The nanobody covers a surface of an antibiotic biosynthesis monooxygenase from Bacillales where β-strands meet helices, with hydrophobic side chains at the center and polar ones scattered among and around them. Every structure and change in binding described here comes from computation, not from experiment.

Target: MHIIHAHIHVKEEKRDAFLEEVKPLITGSQAEEGNITYRLYEDTEAPNQFVMLEEWVDQKAIDIHNETEHFKNFGKKAKDYFKQAPEVKVFAVTEQ

Starting nanobody: QVQLQESGGGLVQAGGSLRLSCATSTHLSYLESVAWFRQAPGKEREFVAVLYTYFNITDYANSVKNRFTISRDNAKNTVYLQMNSLKPEDTAVYYCAARRVRGRFDDDSGKINWGQGTQVTVSS

Computed backbone of the complex, before any changes:
């Protein structure tokens, strides 16, 4: 199993657009066979600071996800929403 | 450690095209970013292009914007720099650099690794 934490910092003036445009990404990602979890959380003490919490069965599932239209479509707009490139943490784990 | 190997450099006439390759020793999803830099004789190393692997966010130096394109091939663990409409001022040694994704308890997380470079020479 692979876990991804992507820390996303959204421009204040782009918040509403980001939250609308990320919905197809979330829904599409949750529908992928290899997806275990795909959810967006916001820091309750730091508005517009989010984490995408992702859990995937294996690396191949992540590679398939990166080639999907919902991932690519959001990616075309991502630079316009973000203050900076996402900071990403990846863990390869065995669930106990 | 991530090992990087550039290839595809050479001699080309102005207006021509060239594609550089940066082969990595690890799967690209374990890299936060892959970037190209260049260094002309007597100059400091300068940024050319970067690809952030999450969402494939790309950015370019103004001097190469709309002429150069960074891309990736996950199956080959390779990042490419397509260079079109080349000019004599693009003459340099081109280096790829990669930053590892951050992970808990990984002392090498966020470390930058550099390739050895490949020479690009653009003649008029």
């Amino acid at each position: 199993m692979h876990i991804i934490h992507a820390h996303i910092h959204v421009k204040e003036e782009k918040r509403d657009a980001f939250l609308e445009e990320v919905k197809p990404l979330i829904t599409g990602s949750q529908a992928e066979e290899g997806n275990i979890t795909y959810r967006l959380y916001e820091d309750t003490e730091a508005p517009n600071q989010f984490v995408m919490l992702e859990e995937w069965v294996d690396q191949k599932a992540i590679d398939i996800h990166n080639e999907t239209e919902h991932f690519k479509n959001f990616g075309k707009k991502a630079k316009d929403y973000f203050k900076q490139a996402p900071e990403v943490k990846v863990f390869a784990v065995t669930e106990q | 450690q991530v090992q990087l190997q550039e290839s595809g450099g050479g001699l080309v006439q102005a207006g021509g095209s060239l594609r550089l390759s940066c082969a990595t020793s690890t799967h690209l999803s374990y890299l936060e970013s892959v970037a190209w830099f260049r260094q002309a004789p007597g100059k400091e190393r300068e940024f050319v292009a970067v690809l952030y692997t999450y969402f494939n966010i790309t950015d370019y130096a103004n001097s190469v914007k709309n002429r150069f394109t960074i891309s990736r091939d996950n199956a080959k663990n390779t990042v490419y720099l397509q260079m079109n409409s080349l000019k004599p001022e693009d003459t340099a040694v081109y280096y790829c650099a990669a930053r590892r994704v951050r992970g808990r308890f990984d002392d090498d997380s966020g470390k930058i690794n550099w390739g050895q470079g490949t020479q690009v020479t653009v003649s008029s």

Residues are numbered sequentially along each chain, not by an antibody scheme. The nanobody's CDR1 loop lies near target His2 and Gln59, CDR2 reaches between the sheet and the helices, and CDR3 runs along the strand bearing target Val88 and Val90. Each candidate carries mutations in the nanobody and is compared with the parent sequence, the best design so far.

## Candidate 1: position 54

With histidine in place of Tyr54 in CDR2, computed binding goes down. The tyrosine lies against target Ala6, Pro86 and Val88 and hydrogen-bonds to target Glu54. The mutant has no reliable placement, but the shorter histidine probably cannot both fill this space and reach the glutamate.

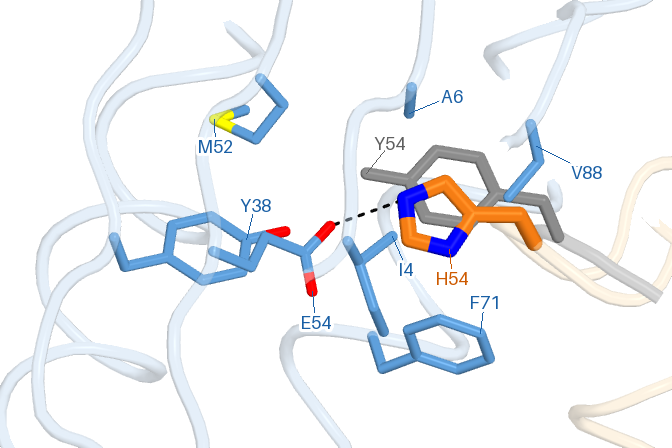
Histidine (orange) in place of Tyr54 (gray), with target residues in blue, including Ala6, Glu54 and Val88. In every panel, a dashed line is a polar contact in that particular model; the text follows the consensus of the predictions, so the two can differ.

## Candidate 2: position 52

Aspartate in place of Tyr52 sends computed binding sharply down. This CDR2 ring rests on target Ala85, and the mutant cannot be docked with confidence. A small, charged group is presumably a poor cover for a nonpolar spot.

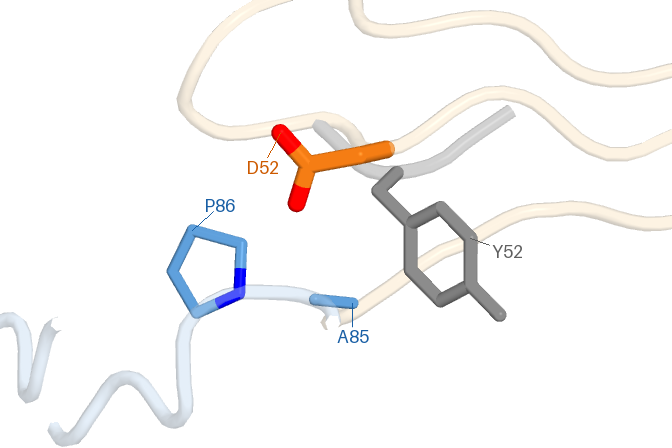
Aspartate in place of Tyr52, beside target Ala85 and Pro86.

## Candidate 3: position 55

Given isoleucine in place of Phe55, computed binding goes far down. The CDR2 phenylalanine occupies a pocket of target Leu25, Phe71, Phe74, Gly75, Ala78 and Phe82. Isoleucine yields no settled complex, suggesting that this aromatic pocket needs a ring's reach and flatness as well as hydrophobicity.

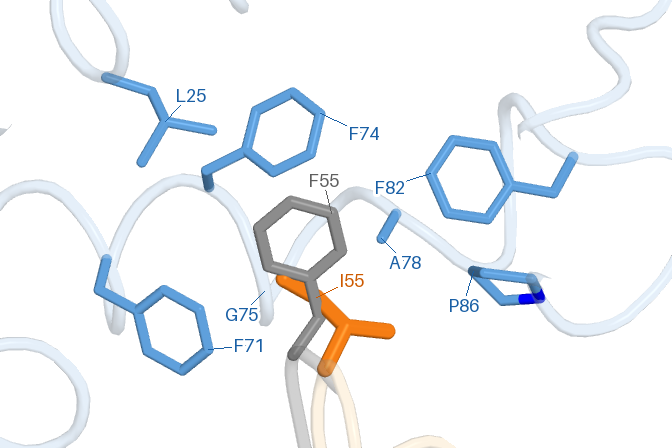
Isoleucine in place of Phe55, among target Leu25, Phe71, Phe74 and Phe82.

## Candidate 4: positions 52, 54, 59 and 101

This candidate has methionine in place of Tyr52, leucine in place of Tyr54, asparagine in place of Asp59 and isoleucine in place of Val101. Computed binding goes down steeply, leaving the binding mode uncertain. Leucine cannot hydrogen-bond to target Glu54, nor asparagine form Asp59's salt bridge with target Lys79, but the separate effects are unknown.

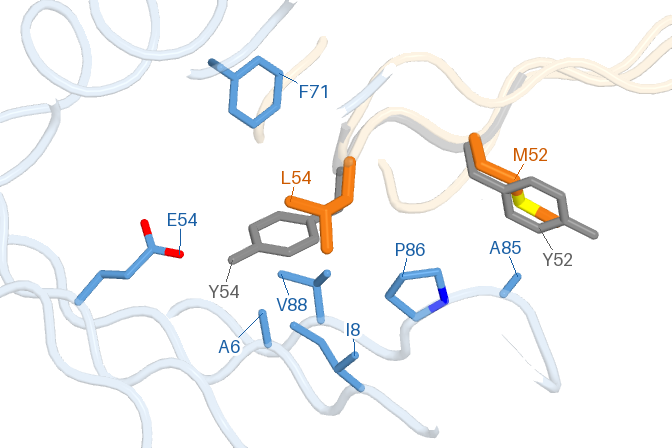
Leucine in place of Tyr54 and methionine in place of Tyr52, near target Glu54, Ala85 and Pro86.

## Candidate 5: positions 55 and 101–103

Tyrosine in place of both Phe55 and Val101, glutamine in place of Arg102 and asparagine in place of Gly103 together bring computed binding down. Tyr55 stays in the pocket but loses target Gly75 and Ala78. In CDR3, Tyr101 adds contact with target Val88, while Arg102's backbone hydrogen bonds to target Val88 and Val90 disappear. Either loss could contribute.

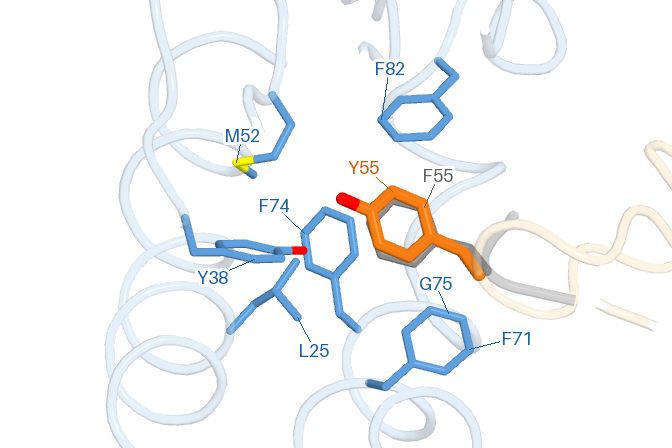
Tyrosine in place of Phe55, among target Leu25, Phe71, Phe74 and Phe82.

## Candidate 6: position 29

With leucine in place of Ser29 in CDR1, computed binding goes up. Serine offers a hydrogen bond to target Gln59, whereas leucine nestles against target His2, Gln59, Ile62 and Val90. Burying this partly hydrophobic patch seems worth more than the polar link. This becomes the parent sequence.

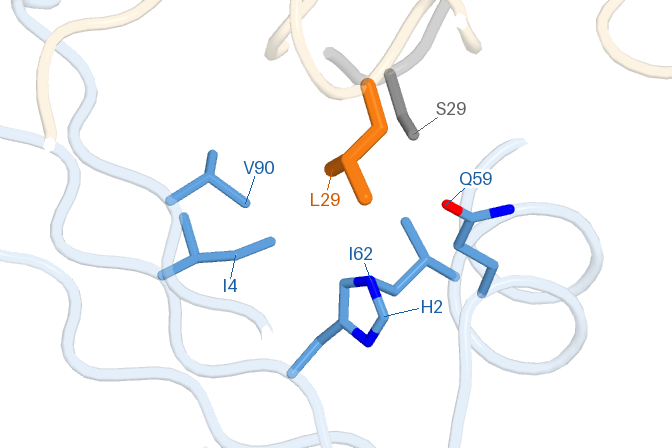
Leucine in place of Ser29, with target His2, Gln59, Ile62 and Val90.

## Candidate 7: positions 30, 32, 52 and 56

Here glutamate stands in place of Tyr30, phenylalanine in place of Glu32, leucine in place of Tyr52 and histidine in place of Asn56. Computed binding goes far down, and no trustworthy arrangement emerges. Glu32 and Asn56 only graze the target, so the lost rings, Tyr30 at target His2 and Val90 and Tyr52 at target Ala85, are plausible but unproven causes.

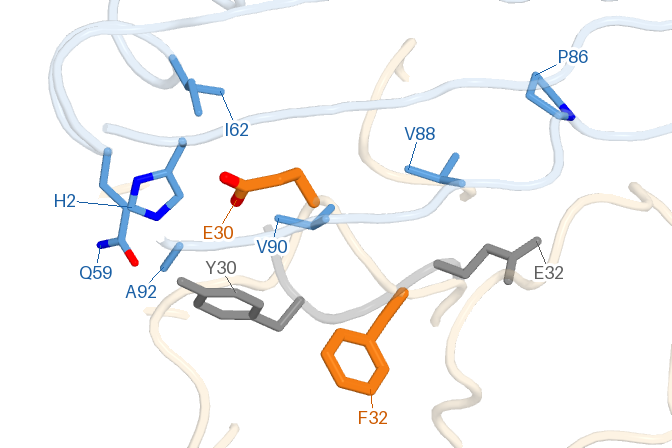
Glutamate in place of Tyr30 and phenylalanine in place of Glu32, overlaid on the parent's pose near target His2, Val88 and Val90.

## Candidate 8: positions 32, 55, 57 and 102

The mutations are glutamine in place of Glu32, glycine in place of Phe55, leucine in place of Ile57 and valine in place of Arg102. Computed binding goes down heavily, with no dependable model of the complex. Glycine would leave the aromatic pocket empty, which fits the result, though the other mutations may share responsibility.

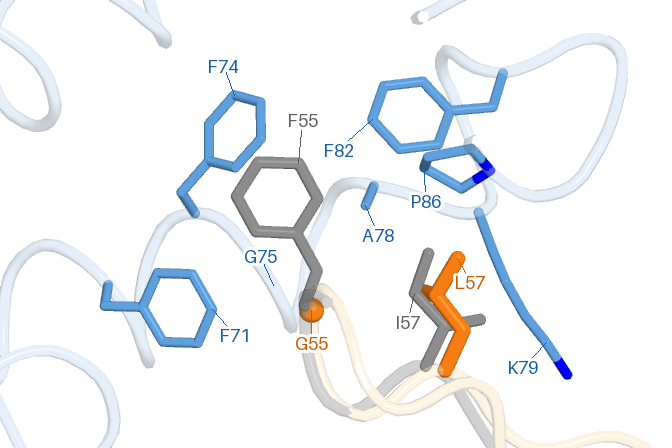
Glycine in place of Phe55 and leucine in place of Ile57, near target Phe71, Ala78 and Phe82.

## Candidate 9: position 30

Serine in place of Tyr30 drives computed binding far down. The hydrogen bond to target His2 and the packing on target Val90 both vanish. Nanobody His27 also loses its packing on target Gln59, and Leu29 on target Val90, so the ring appears to brace its CDR1 neighbors.

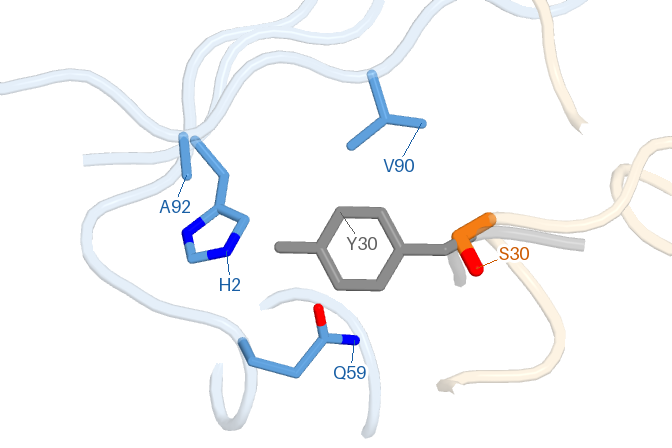
Serine in place of Tyr30, near target His2, Gln59 and Val90.

## Candidate 10: position 32

Glutamine in place of Glu32, now alone, takes computed binding up. The glutamate merely skims target Pro86, Glu87 and Val88, but glutamine hydrogen-bonds to the backbone of Pro86 and Val88. Its amide can donate hydrogen bonds, unlike a carboxylate, and removing a negative charge near target Glu87 may also help. The mutation joins the parent sequence.

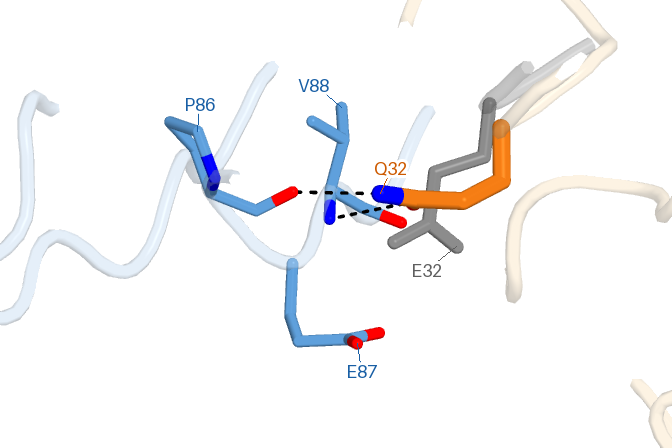
Glutamine in place of Glu32, alongside target Pro86, Glu87 and Val88.

## Candidate 11: position 103

With threonine in place of Gly103, computed binding holds about level. Either residue only brushes target Val90 and Phe91. Nanobody Arg104 leaves target Phe91, while Arg102 settles against the like-charged target Lys89, shifts that may offset each other. The parent sequence stays.

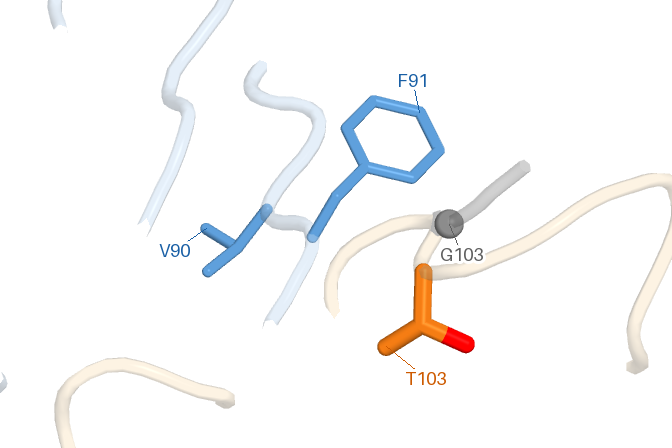
Threonine in place of Gly103, beside target Val90 and Phe91.

## Candidate 12: position 57

Computed binding goes down with glycine in place of Ile57. The CDR2 isoleucine leans on target Ala78, Lys79 and Phe82, at the pocket's rim. Glycine keeps no lasting contact and probably leaves that rim uncovered.

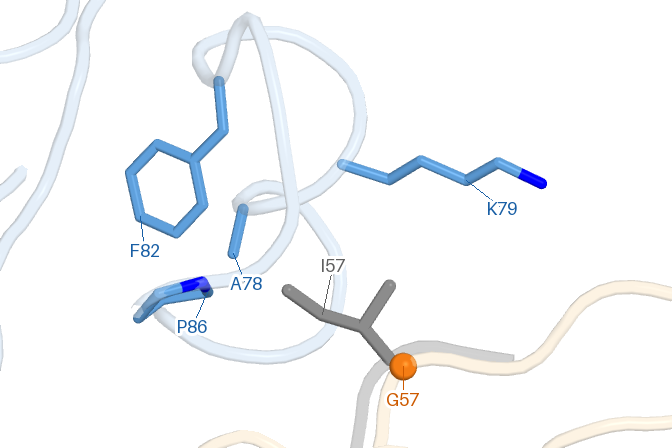
Glycine in place of Ile57, near target Ala78, Lys79 and Phe82.

## Candidate 13: positions 30, 52, 59 and 101

Combining serine in place of Tyr30, isoleucine in place of Tyr52, glutamate in place of Asp59 and tyrosine in place of Val101 pulls computed binding far down. The nanobody finds no convincing position. Ser30 alone is already very costly and could account for this, so little is learned about the others.

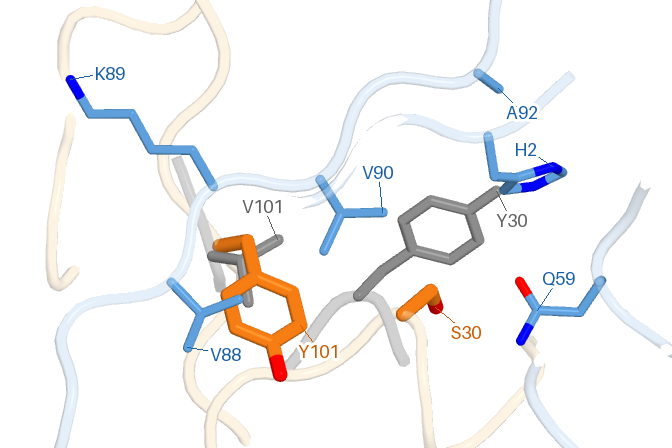
Tyrosine in place of Val101 and serine in place of Tyr30, near target His2, Val88 and Val90.

## Candidate 14: position 101

When phenylalanine stands in place of Val101, computed binding goes down. Valine sits on target Val88 and Val90, while the ring shifts to target Glu87 and Val88. Nanobody Gln32 loses both backbone hydrogen bonds, suggesting crowding, and a new bond from framework Asn74 to target Asp63 does not compensate.

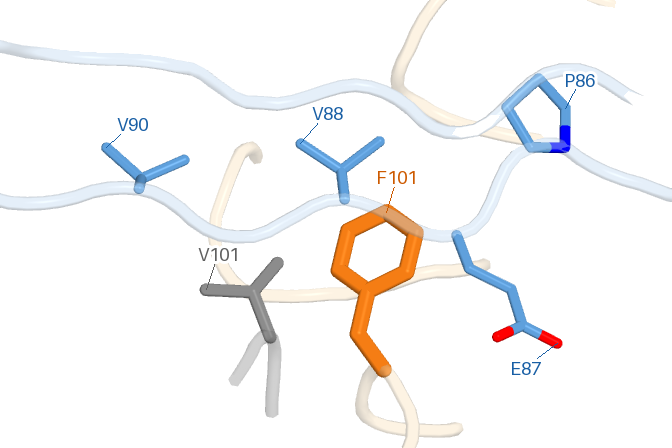
Phenylalanine in place of Val101, with target Glu87, Val88 and Val90.

## Candidate 15: position 59

Asparagine in place of Asp59 leaves computed binding essentially unchanged. The salt bridge to target Lys79 becomes a hydrogen bond, so a neutral polar partner apparently suffices. The mutation is not kept.

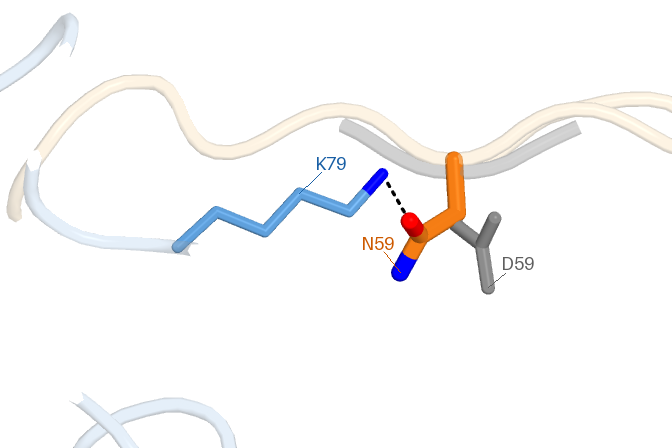
Asparagine in place of Asp59, facing target Lys79.

## Candidate 16: positions 33, 52, 103 and 104

With glutamate in place of Ser33, histidine in place of Tyr52, threonine in place of Gly103 and glutamate in place of Arg104, computed binding goes up. His52 keeps a ring on target Ala85, Glu104 still rests on target Phe91, and Glu33 makes no sustained contact. Nanobody Arg102 again meets target Lys89, and Glu104 might ease their repulsion, but the contacts do not clearly explain the gain. All four mutations are kept.

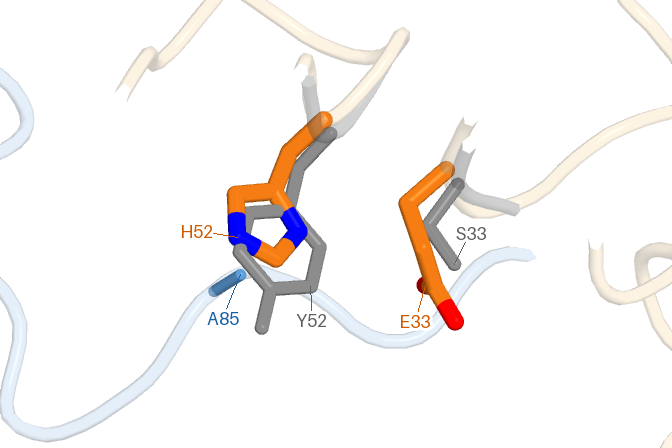
Histidine in place of Tyr52 and glutamate in place of Ser33, with target Ala85.

## What the target asks of a binder

Candidate 16 is the best design overall, carrying Leu29, Gln32, Glu33, His52, Thr103 and Glu104. Its computed binding is far above that of the starting nanobody, with moderate confidence in the predicted interface.

Final nanobody: QVQLQESGGGLVQAGGSLRLSCATSTHLLYLQEVAWFRQAPGKEREFVAVLHTYFNITDYANSVKNRFTISRDNAKNTVYLQMNSLKPEDTAVYYCAARRVRTEFDDDSGKINWGQGTQVTVSS

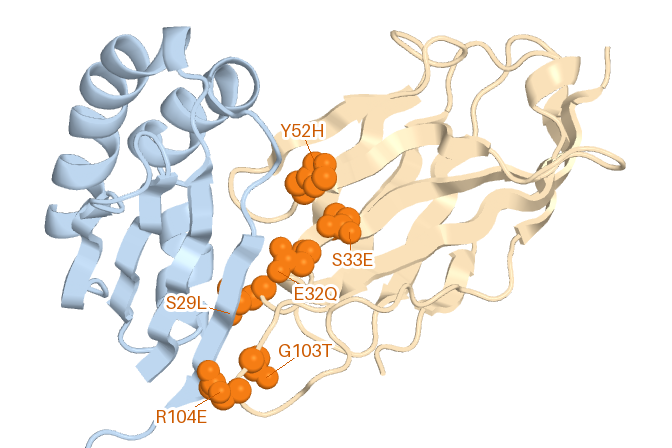
The final complex, with the target pale blue, the nanobody pale orange and side chains that differ from the start as orange spheres.

The predictions favor an aromatic core in the nanobody: Phe55 in the target's phenylalanine-lined pocket, Tyr54 reaching target Glu54, and Tyr30 spanning target His2 and Val90. Around it they favor leucine at 29 and isoleucine at 57 to cover hydrophobic patches, and a ring, tyrosine or histidine, at 52. Along the target's Val88 strand, they favor a hydrogen-bond donor at 32, a compact valine at 101 and intact backbone pairing at 102. Position 59 accepts aspartate or asparagine, and 103 glycine or threonine.

The changes to avoid, by these predictions, are shrinking the side chains at 30, 54, 55 or 57, putting aspartate at 52, and placing a bulky ring at 101.